Client: The target is an anti-sigma factor antagonist from Actinoplanes aureus. The site is a largely helical face with flanking loops, and the binder is a nanobody.

Target sequence: MPAGIGATAIATVTEDRSDVAVLHLRGELDADTAPQLQATLSQLLERPVPRIVVDLTALKFCDSVGLSALITSRQVILARGGWLRLAGANPFLAALLDTVGLSTYFPTFPSVAAALDA

Starting nanobody: QVQLQESGGGLVQPGGSLRLSCAASGRTSGFDFASWFRQAPGKEREFVAVALVGDDLLFYADSVQGRFTVSRDDAKNTVYLQMNSLKPEDTAVYYCAIIKMRSRGTYSSYWGQGTQVTVSA

A model of the two together, with the target as the first chain:
Amino acid sequence: MPAGIGATAIATVTEDRSDVAVLHLRGELDADTAPQLQATLSQLLERPVPRIVVDLTALKFCDSVGLSALITSRQVILARGGWLRLAGANPFLAALLDTVGLSTYFPTFPSVAAALDA
Amino acid sequence: QVQLQESGGGLVQPGGSLRLSCAASGRTSGFDFASWFRQAPGKEREFVAVALVGDDLLFYADSVQGRFTVSRDDAKNTVYLQMNSLKPEDTAVYYCAIIKMRSRGTYSSYWGQGTQVTVSA
Repeated sequence: MPAGIGATAIATVTEDRSDVAVLHLRGELDADTAPQLQATLSQLLERPVPRIVVDLTALKFCDSVGLSALITSRQVILARGGWLRLAGANPFLAALLDTVGLSTYFPTFPSVAAALDA
Repeated sequence: QVQLQESGGGLVQPGGSLRLSCAASGRTSGFDFASWFRQAPGKEREFVAVALVGDDLLFYADSVQGRFTVSRDDAKNTVYLQMNSLKPEDTAVYYCAIIKMRSRGTYSSYWGQGTQVTVSA
């Protein structure tokens, strides 16, 4: 387990299918944990064409600071010809994304497997 | 409880500008997200713009990027949508929505009644 894993640990990365990274989020994404996510994303964004599935299956909570980190990373990724896909949002998170208007602009999928096969 | 009132809509010629306001009244100290949506007759409601609280992050639909600007005045609990270079395709009822995170795993959303924007050739 990476350092910083615990009740508030936010991100781990696994590699899949050539050059796709799966970013597993867990716990709560907020102002206290967003810096850890941003550091992890910065490492992934060193790739020439980042392709990332964000696994939300174990994420219980996400506020506006947390969404901001994902939005800014997606903008960089798209500028390099990559993509960022969201997978496994629970019904609360899915409804939140719809309500704020972000579901159209984040490709969302019911599972990591579905996001990888897109 | 929170009530939203949009204003600033009207009739404008193509290429013109309008500024919409969305004022929140009632019991509230702020919001976490503020969004604008629009709905043209016979079409589904579509996302226009969102402002995320506390970090000035703004996101726009591709169809309005570079022409519309969302902004906030937290002291007045008001969200604005500046619309420049308006096109007939922008004709719609514009709605604001605000979202307030309550406790972990819950939020409240509030919607205005909408304001009509008509861009006539």

Consultant: The structures and binding effects are all model predictions, so experiments might show something different. Numbering is sequential along each chain, without an antibody scheme. Each mutant is compared with the template, the best design so far, which changes only when a mutant improves on it.

Client: Take L52V in CDR2. The binder's Leu52 rests against target Ser64, Leu67, Ser68 and Ile71.

Consultant: It is predicted to be neutral, so the starting design remains the template. Val52 only grazes target Ser68 and Ile71, and the contacts don't explain why that loss is tolerated.

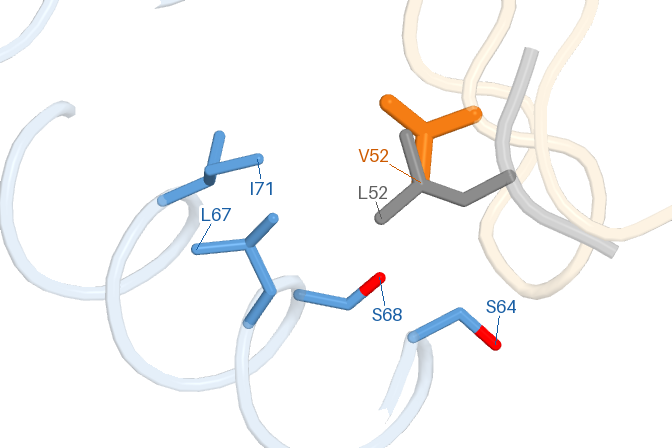
L52V near target Ser64, Leu67, Ser68 and Ile71, with the old side chain gray, the new one orange and target residues blue. Dashes in these pictures mark polar contacts in a single prediction; the discussion ignores those that don't recur across predictions.

Client: What about I99M in CDR3? The binder's Ile99 contacts target Thr99 and Val100.

Consultant: Computed binding goes down. Met99 keeps target Thr99 but trades Val100 for Leu96, which binder Phe33 also reaches. The branched isoleucine probably fits better beside target Val100.

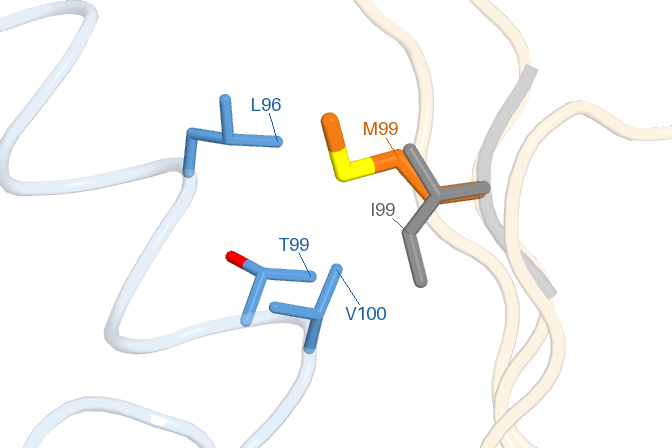
I99M with target Leu96, Thr99 and Val100.

Client: And D32N/L52I/Y107K? Besides Leu52, this replaces Asp32, which brushes target Ser64, and Tyr107, which lies against target Phe92, Leu96 and Thr99 and hydrogen-bonds to Thr99 and the Ala95 backbone.

Consultant: The calculation disfavors it. Asn32 changes little, Ile52 keeps only target Ser64, and Lys107 meets target Phe92, Ala95 and Leu96 without hydrogen bonds. Poorer packing at either 52 or 107 could be responsible.

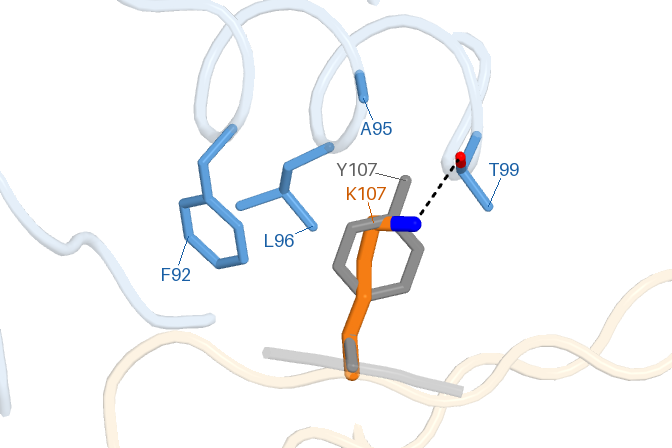
Y107K with target Phe92, Ala95, Leu96 and Thr99.

Client: How does R104P/G105K/T106S fare? Binder Arg104 forms salt bridges with target Glu28 and Asp30. Gly105 skims target Phe61 and Phe92, and Thr106 skims the latter.

Consultant: Computed binding goes up, and this becomes the template. Pro104 has no lasting contact, Lys105 meets target Lys60, and Ser106 stays peripheral. Binder Asp32 and Gly54 gain backbone hydrogen bonds to target Ser64, though Asp32 nears the like-charged target Asp63. A reseated binder may outweigh the lost salt bridges, but no single substitution can be credited.

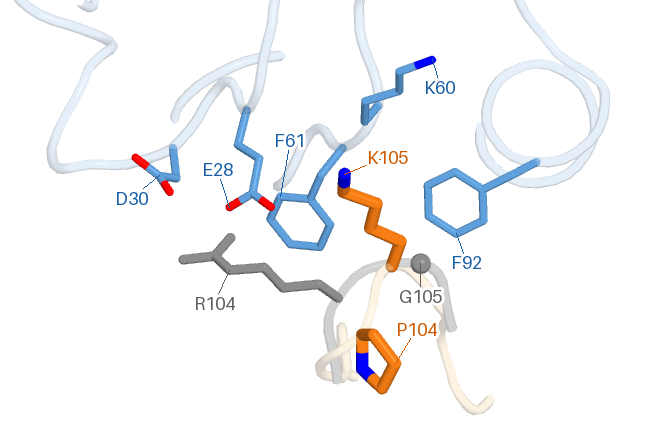
R104P/G105K with target Glu28, Asp30, Lys60, Phe61 and Phe92.

Client: What of D32T/R102V/Y107Q? Asp32 has that backbone bond, binder Arg102 grazes target Phe61, and Tyr107 covers target Phe92, Ala95, Leu96 and Thr99.

Consultant: It is predicted to diminish binding sharply. Thr32 contacts target Ser64, Val102 has no steady partner, and Gln107 merely brushes target Leu96. Binder Leu52 also loses target Leu67 and Ile71. Uncovering the hydrophobic patch under the ring is a plausible contributor.

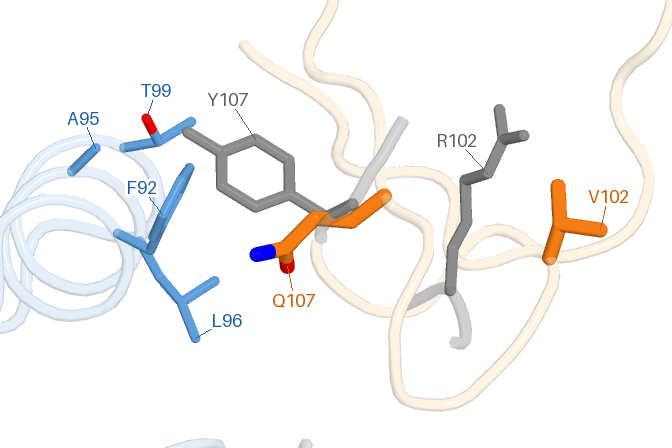
R102V/Y107Q with target Phe92, Ala95, Leu96 and Thr99.

Client: Consider F33Y/L52I/S106Y. Phe33 in CDR1 touches target Asp63, Ser64, Leu67 and Val100. Leu52 has its original contacts, and Ser106 skims target Phe92.

Consultant: This is computed to be unfavorable. Tyr33 hydrogen-bonds to the target's Ser64 backbone, but binder Asp32 and Gly54 lose their bonds to that residue. Ile52 again keeps only target Ser64, and Tyr106 adds little. The new bond apparently cannot repay the losses.

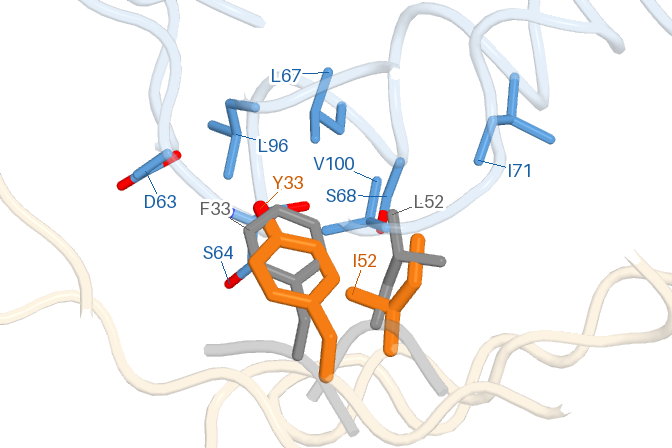
F33Y/L52I with target Ser64, Leu67, Ile71 and Val100.

Client: And Y107F alone? It removes the hydroxyl from a tyrosine that hydrogen-bonds to target Ala95 and Thr99.

Consultant: The substitution is predicted to be beneficial and joins the template. Phe107 still covers target Phe92, Ala95, Leu96 and Thr99. Binder Phe33 gains target Leu96, and Asp32 no longer sits close to target Asp63. This mostly nonpolar patch seems to value the ring above the hydrogen bonds, perhaps because burying a hydroxyl has a cost.

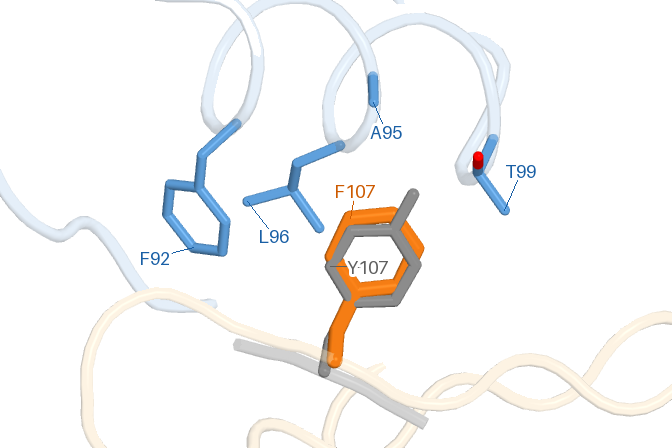
Y107F with target Phe92, Ala95, Leu96 and Thr99.

Client: What does P104R do? The binder's proline has no steady partner.

Consultant: Computed binding is about unchanged, so the template keeps proline. Arg104 regains the salt bridges to target Glu28 and Asp30 and touches Phe61, while binder Lys105 leaves target Lys60. Salt bridges compete with water, which may limit their worth here.

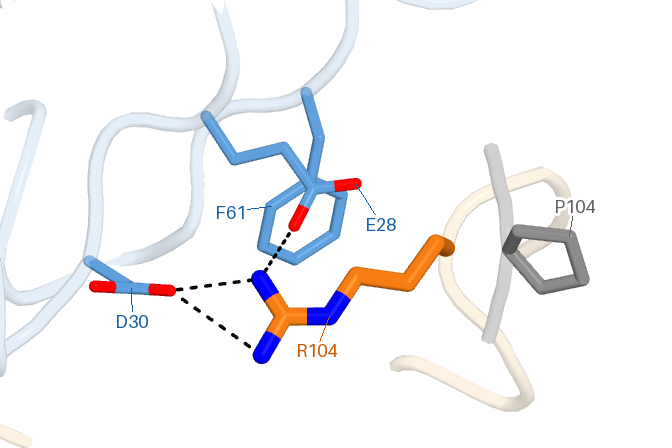
P104R with target Glu28, Asp30 and Phe61.

Client: How about G54D/L57G/S106T? Gly54 has its backbone bond to target Ser64, Leu57 lies on target Ser68, Ile71 and Thr72, and Ser106 grazes target Phe92.

Consultant: The calculation strongly disfavors it. Asp54 holds no contact, Gly57 only skims target Ser68, and Thr106 stays marginal. Binder Leu52 and Asp55 lose contacts too, suggesting that CDR2 loosens as a whole.

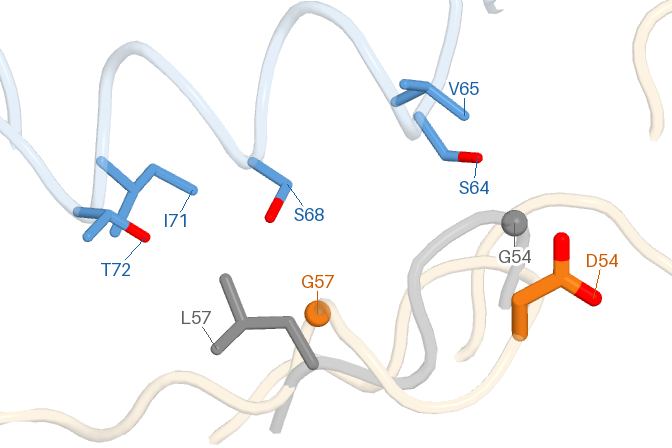
G54D/L57G with target Ser64, Val65, Ser68, Ile71 and Thr72.

Client: And F33E/F59A/K105G? Phe33 touches target Ser64, Leu67, Leu96 and Val100; Phe59 touches target Ile71, Leu102 and Tyr105; Lys105 meets target Lys60.

Consultant: This mutant is predicted to be deleterious. Glu33 loses target Leu67 and Leu96, Ala59 loses target Leu102, and Gly105 loses target Lys60. A charge among nonpolar residues and the removal of aromatic rings are both likely costs.

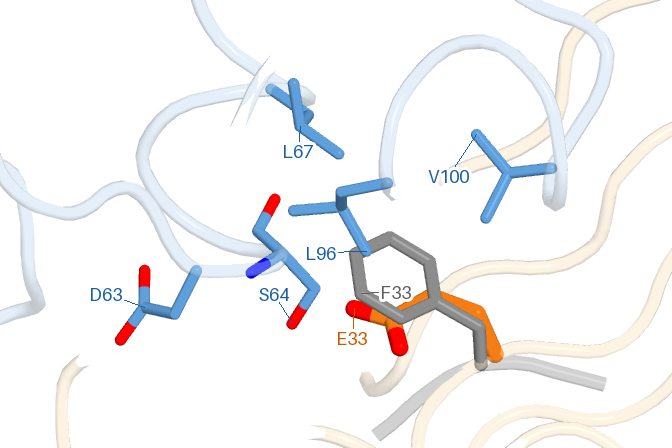
F33E with target Asp63, Ser64, Leu67, Leu96 and Val100.

Client: What happens with L57F? The leucine spans target Ser68, Ile71 and Thr72.

Consultant: Computed binding goes down steeply. Phe57 retains only target Ser68, while binder Gly54 loses its bond to target Ser64 and Asp55 comes off target Ser68. In this version of CDR2, the larger ring seems to displace the loop.

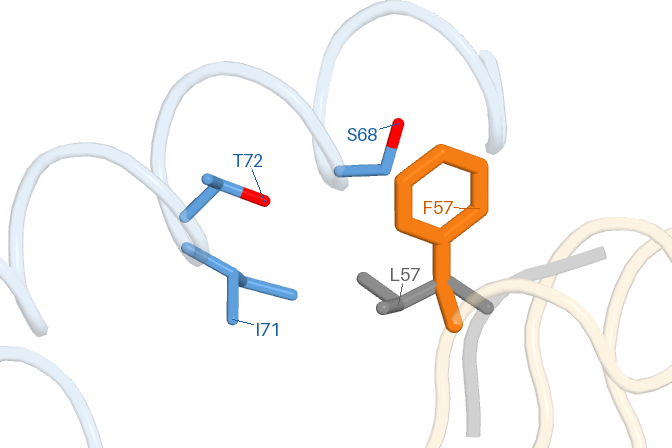
L57F with target Ser68, Ile71 and Thr72.

Client: And L57F/K105T/F107V? Along with that leucine, it replaces Lys105, beside target Lys60, and Phe107, on target Phe92, Ala95, Leu96 and Thr99.

Consultant: It is computed to be highly unfavorable. Phe57 and Thr105 make only glancing contacts, and Val107 reaches just target Phe92. Packing probably suffers in both CDR2 and CDR3.

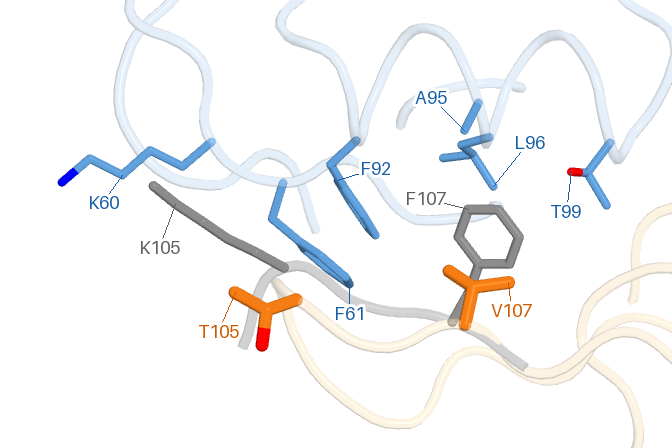
K105T/F107V with target Lys60, Phe92, Ala95, Leu96 and Thr99.

Client: Take D32N/F33I/L52I. Asp32 brushes target Ser64, Phe33 contacts target Ser64, Leu67, Leu96 and Val100, and Leu52 contacts target Ser64, Leu67, Ser68 and Ile71.

Consultant: Together they are predicted to diminish binding. Asn32 changes little, Ile33 loses both target leucines, and Ile52 loses target Ile71. Binder Gly54 also loses its backbone bond. The isoleucines may lack the necessary reach or shape.

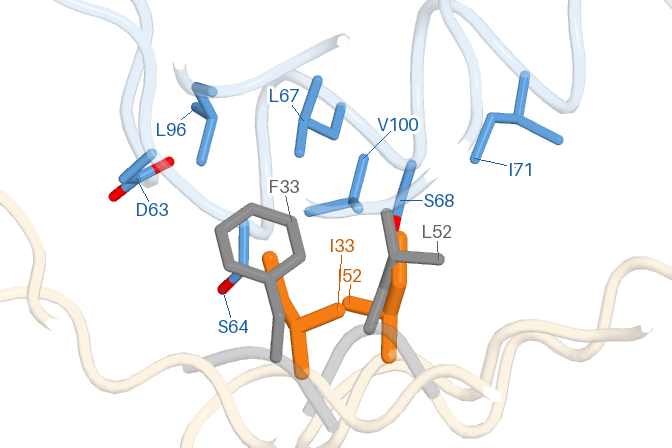
F33I/L52I with target Ser64, Leu67, Ile71, Leu96 and Val100.

Client: What about D55G? The binder's Asp55 sits against target Ser68.

Consultant: There is a large drop in computed binding. Gly55 has no stable contact, binder Leu52 and Gly54 lose their hold on target Ser64, and Lys105 leaves target Lys60. Glycine may both remove an anchoring side chain and make CDR2 too flexible.

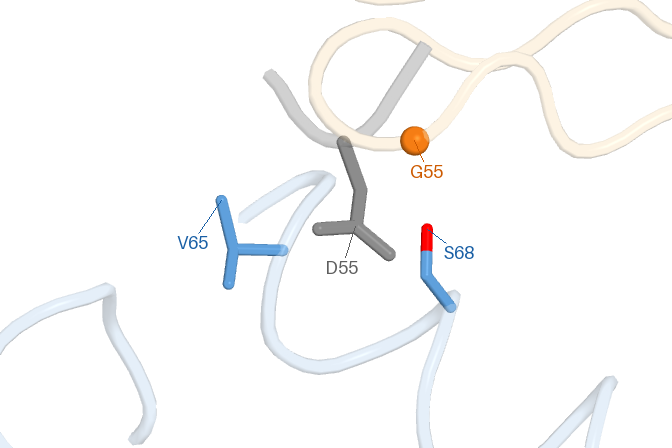
D55G with target Val65 and Ser68.

Client: How does G54L/L57F/P104R do? Gly54 bonds to target Ser64, Leu57 covers target Ser68, Ile71 and Thr72, and Pro104 lacks a partner.

Consultant: It is favored by the calculation and becomes the template. Leu54 keeps the backbone bond and adds target Val65, Phe57 covers target Ser68, Ile71 and Thr72, and Arg104 restores its salt bridges. Binder Leu52, Asp55 and Lys105 give up some packing. Since L57F alone is strongly disfavored and P104R neutral, Leu54 may seat the loop so that the ring fits, though no mutant isolates it.

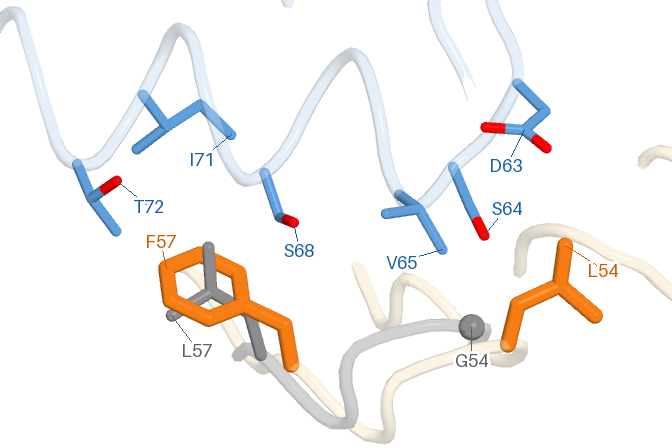
G54L/L57F with target Ser64, Val65, Ser68, Ile71 and Thr72.

Client: And D55W/F59S/S106V? Asp55 now touches target Val65 and hydrogen-bonds to Ser68. Phe59 meets target Ile71, Leu102 and Tyr105, and Ser106 skims target Phe92.

Consultant: Computed binding goes down. Trp55 finds no steady partner, Ser59 keeps only target Tyr105, and Val106 remains peripheral. Binder Leu54 loses its backbone bond as well. Either CDR2 substitution could account for the decline.

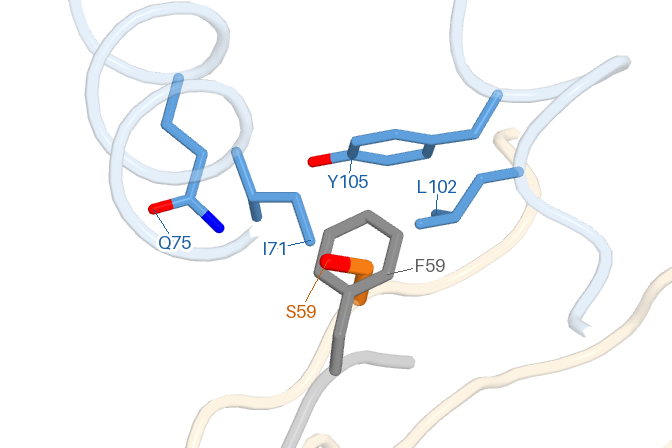
F59S with target Ile71, Gln75, Leu102 and Tyr105.

Client: What of K105T? In this template, binder Lys105 only grazes target Phe92.

Consultant: The prediction is neutral, and lysine stays. Thr105 makes the same faint contact, so this side chain probably contributes little here.

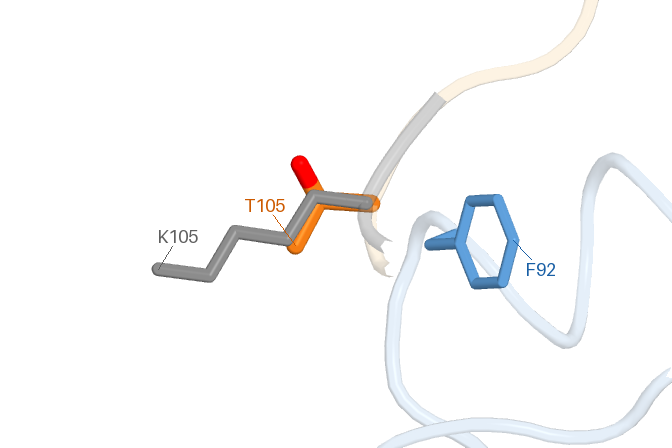
K105T with target Phe92.

Client: And L52V on this template, where Leu52 touches target Ser64, Leu67 and Ser68?

Consultant: It is predicted to be strongly deleterious. Val52 only brushes target Ser68, Ile71 and Leu102. Despite some new contacts elsewhere, binder Leu54 loses its bond to target Ser64, Phe33 loses target Leu96, and Phe37 loses target Gly101. The same substitution is neutral in the starting design, so the remodelled interface may depend more on leucine's reach.

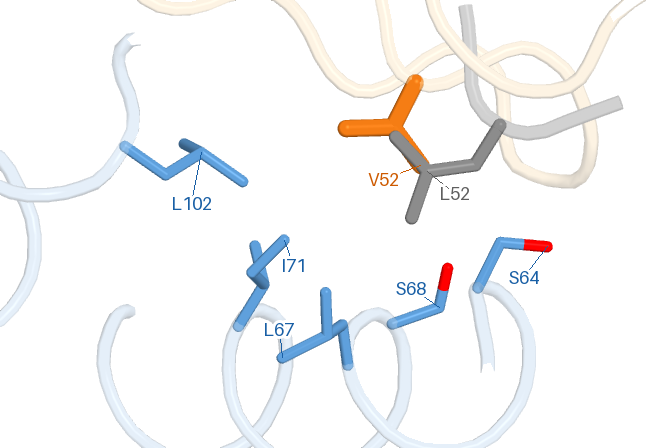
L52V with target Ser64, Leu67, Ser68, Ile71 and Leu102.

Client: How about D55N? The aspartate touches target Val65 and hydrogen-bonds to target Ser68.

Consultant: Computed binding holds level, and the template keeps aspartate. Asn55 preserves both interactions, suggesting that size and hydrogen bonding matter more than charge.

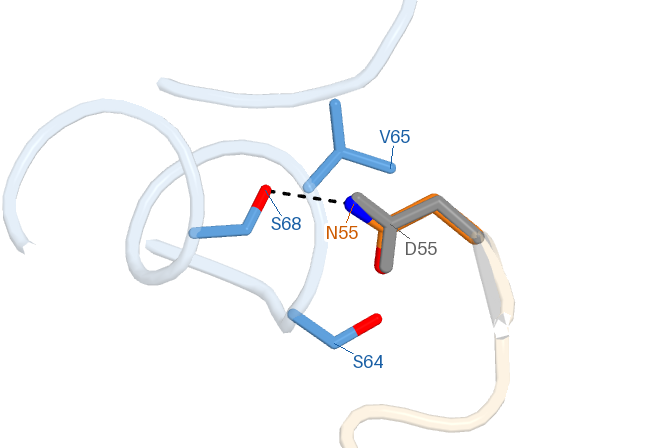
D55N with target Ser64, Val65 and Ser68.

Client: Which design is best overall?

Consultant: The one carrying G54L/L57F/G105K/T106S/Y107F, with binder position 104 back at its original arginine. Its computed binding is far better than the starting design's, and its interface is predicted with confidence.

Final sequence: QVQLQESGGGLVQPGGSLRLSCAASGRTSGFDFASWFRQAPGKEREFVAVALVLDDFLFYADSVQGRFTVSRDDAKNTVYLQMNSLKPEDTAVYYCAIIKMRSRKSFSSYWGQGTQVTVSA

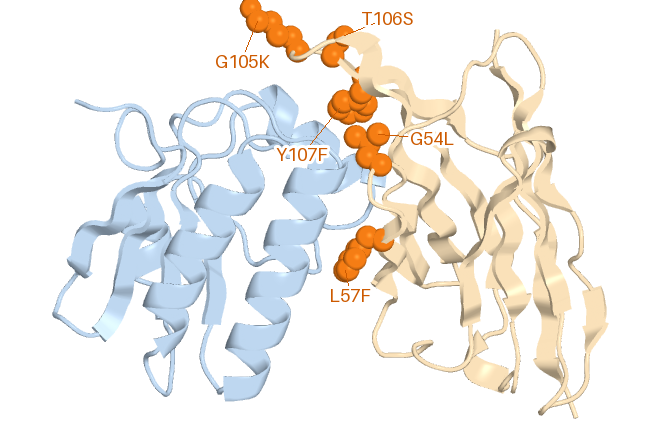
The final complex, with the target pale blue, the binder pale orange and side chains that differ from the start as orange spheres.

Client: So what does this target want from a binder?

Consultant: The predictions favor broad hydrophobic coverage of its helices. Binder Phe33 bridges target Leu67, Leu96 and Val100. Phe107 covers the patch around target Phe92 and is preferred to tyrosine, with binder Ile99 and Met101 alongside. Binder Ser35 hydrogen-bonds to the target's Val100 backbone, and framework Phe37 and Phe47 rest on target Gly101, although these, like Met101, are never varied.

In CDR2, the favored set is Leu52, Leu54, Phe57 and Phe59, with a backbone hydrogen bond from 54 to target Ser64 and aspartate or asparagine at 55 facing target Ser68. These choices appear interdependent, as Phe57 is favored only in the mutant that also brings Leu54 and Arg104. That arginine pairs with target Glu28 and Asp30 but is neutral alone, and binder position 105 accepts lysine or threonine.

The predictions argue against glycine at binder position 55, methionine at 99, and valine at 52 once CDR2 is remodelled. They also disfavor isoleucine at 52 and loss of the rings at 33, 59 or 107, though that evidence comes only from combined substitutions.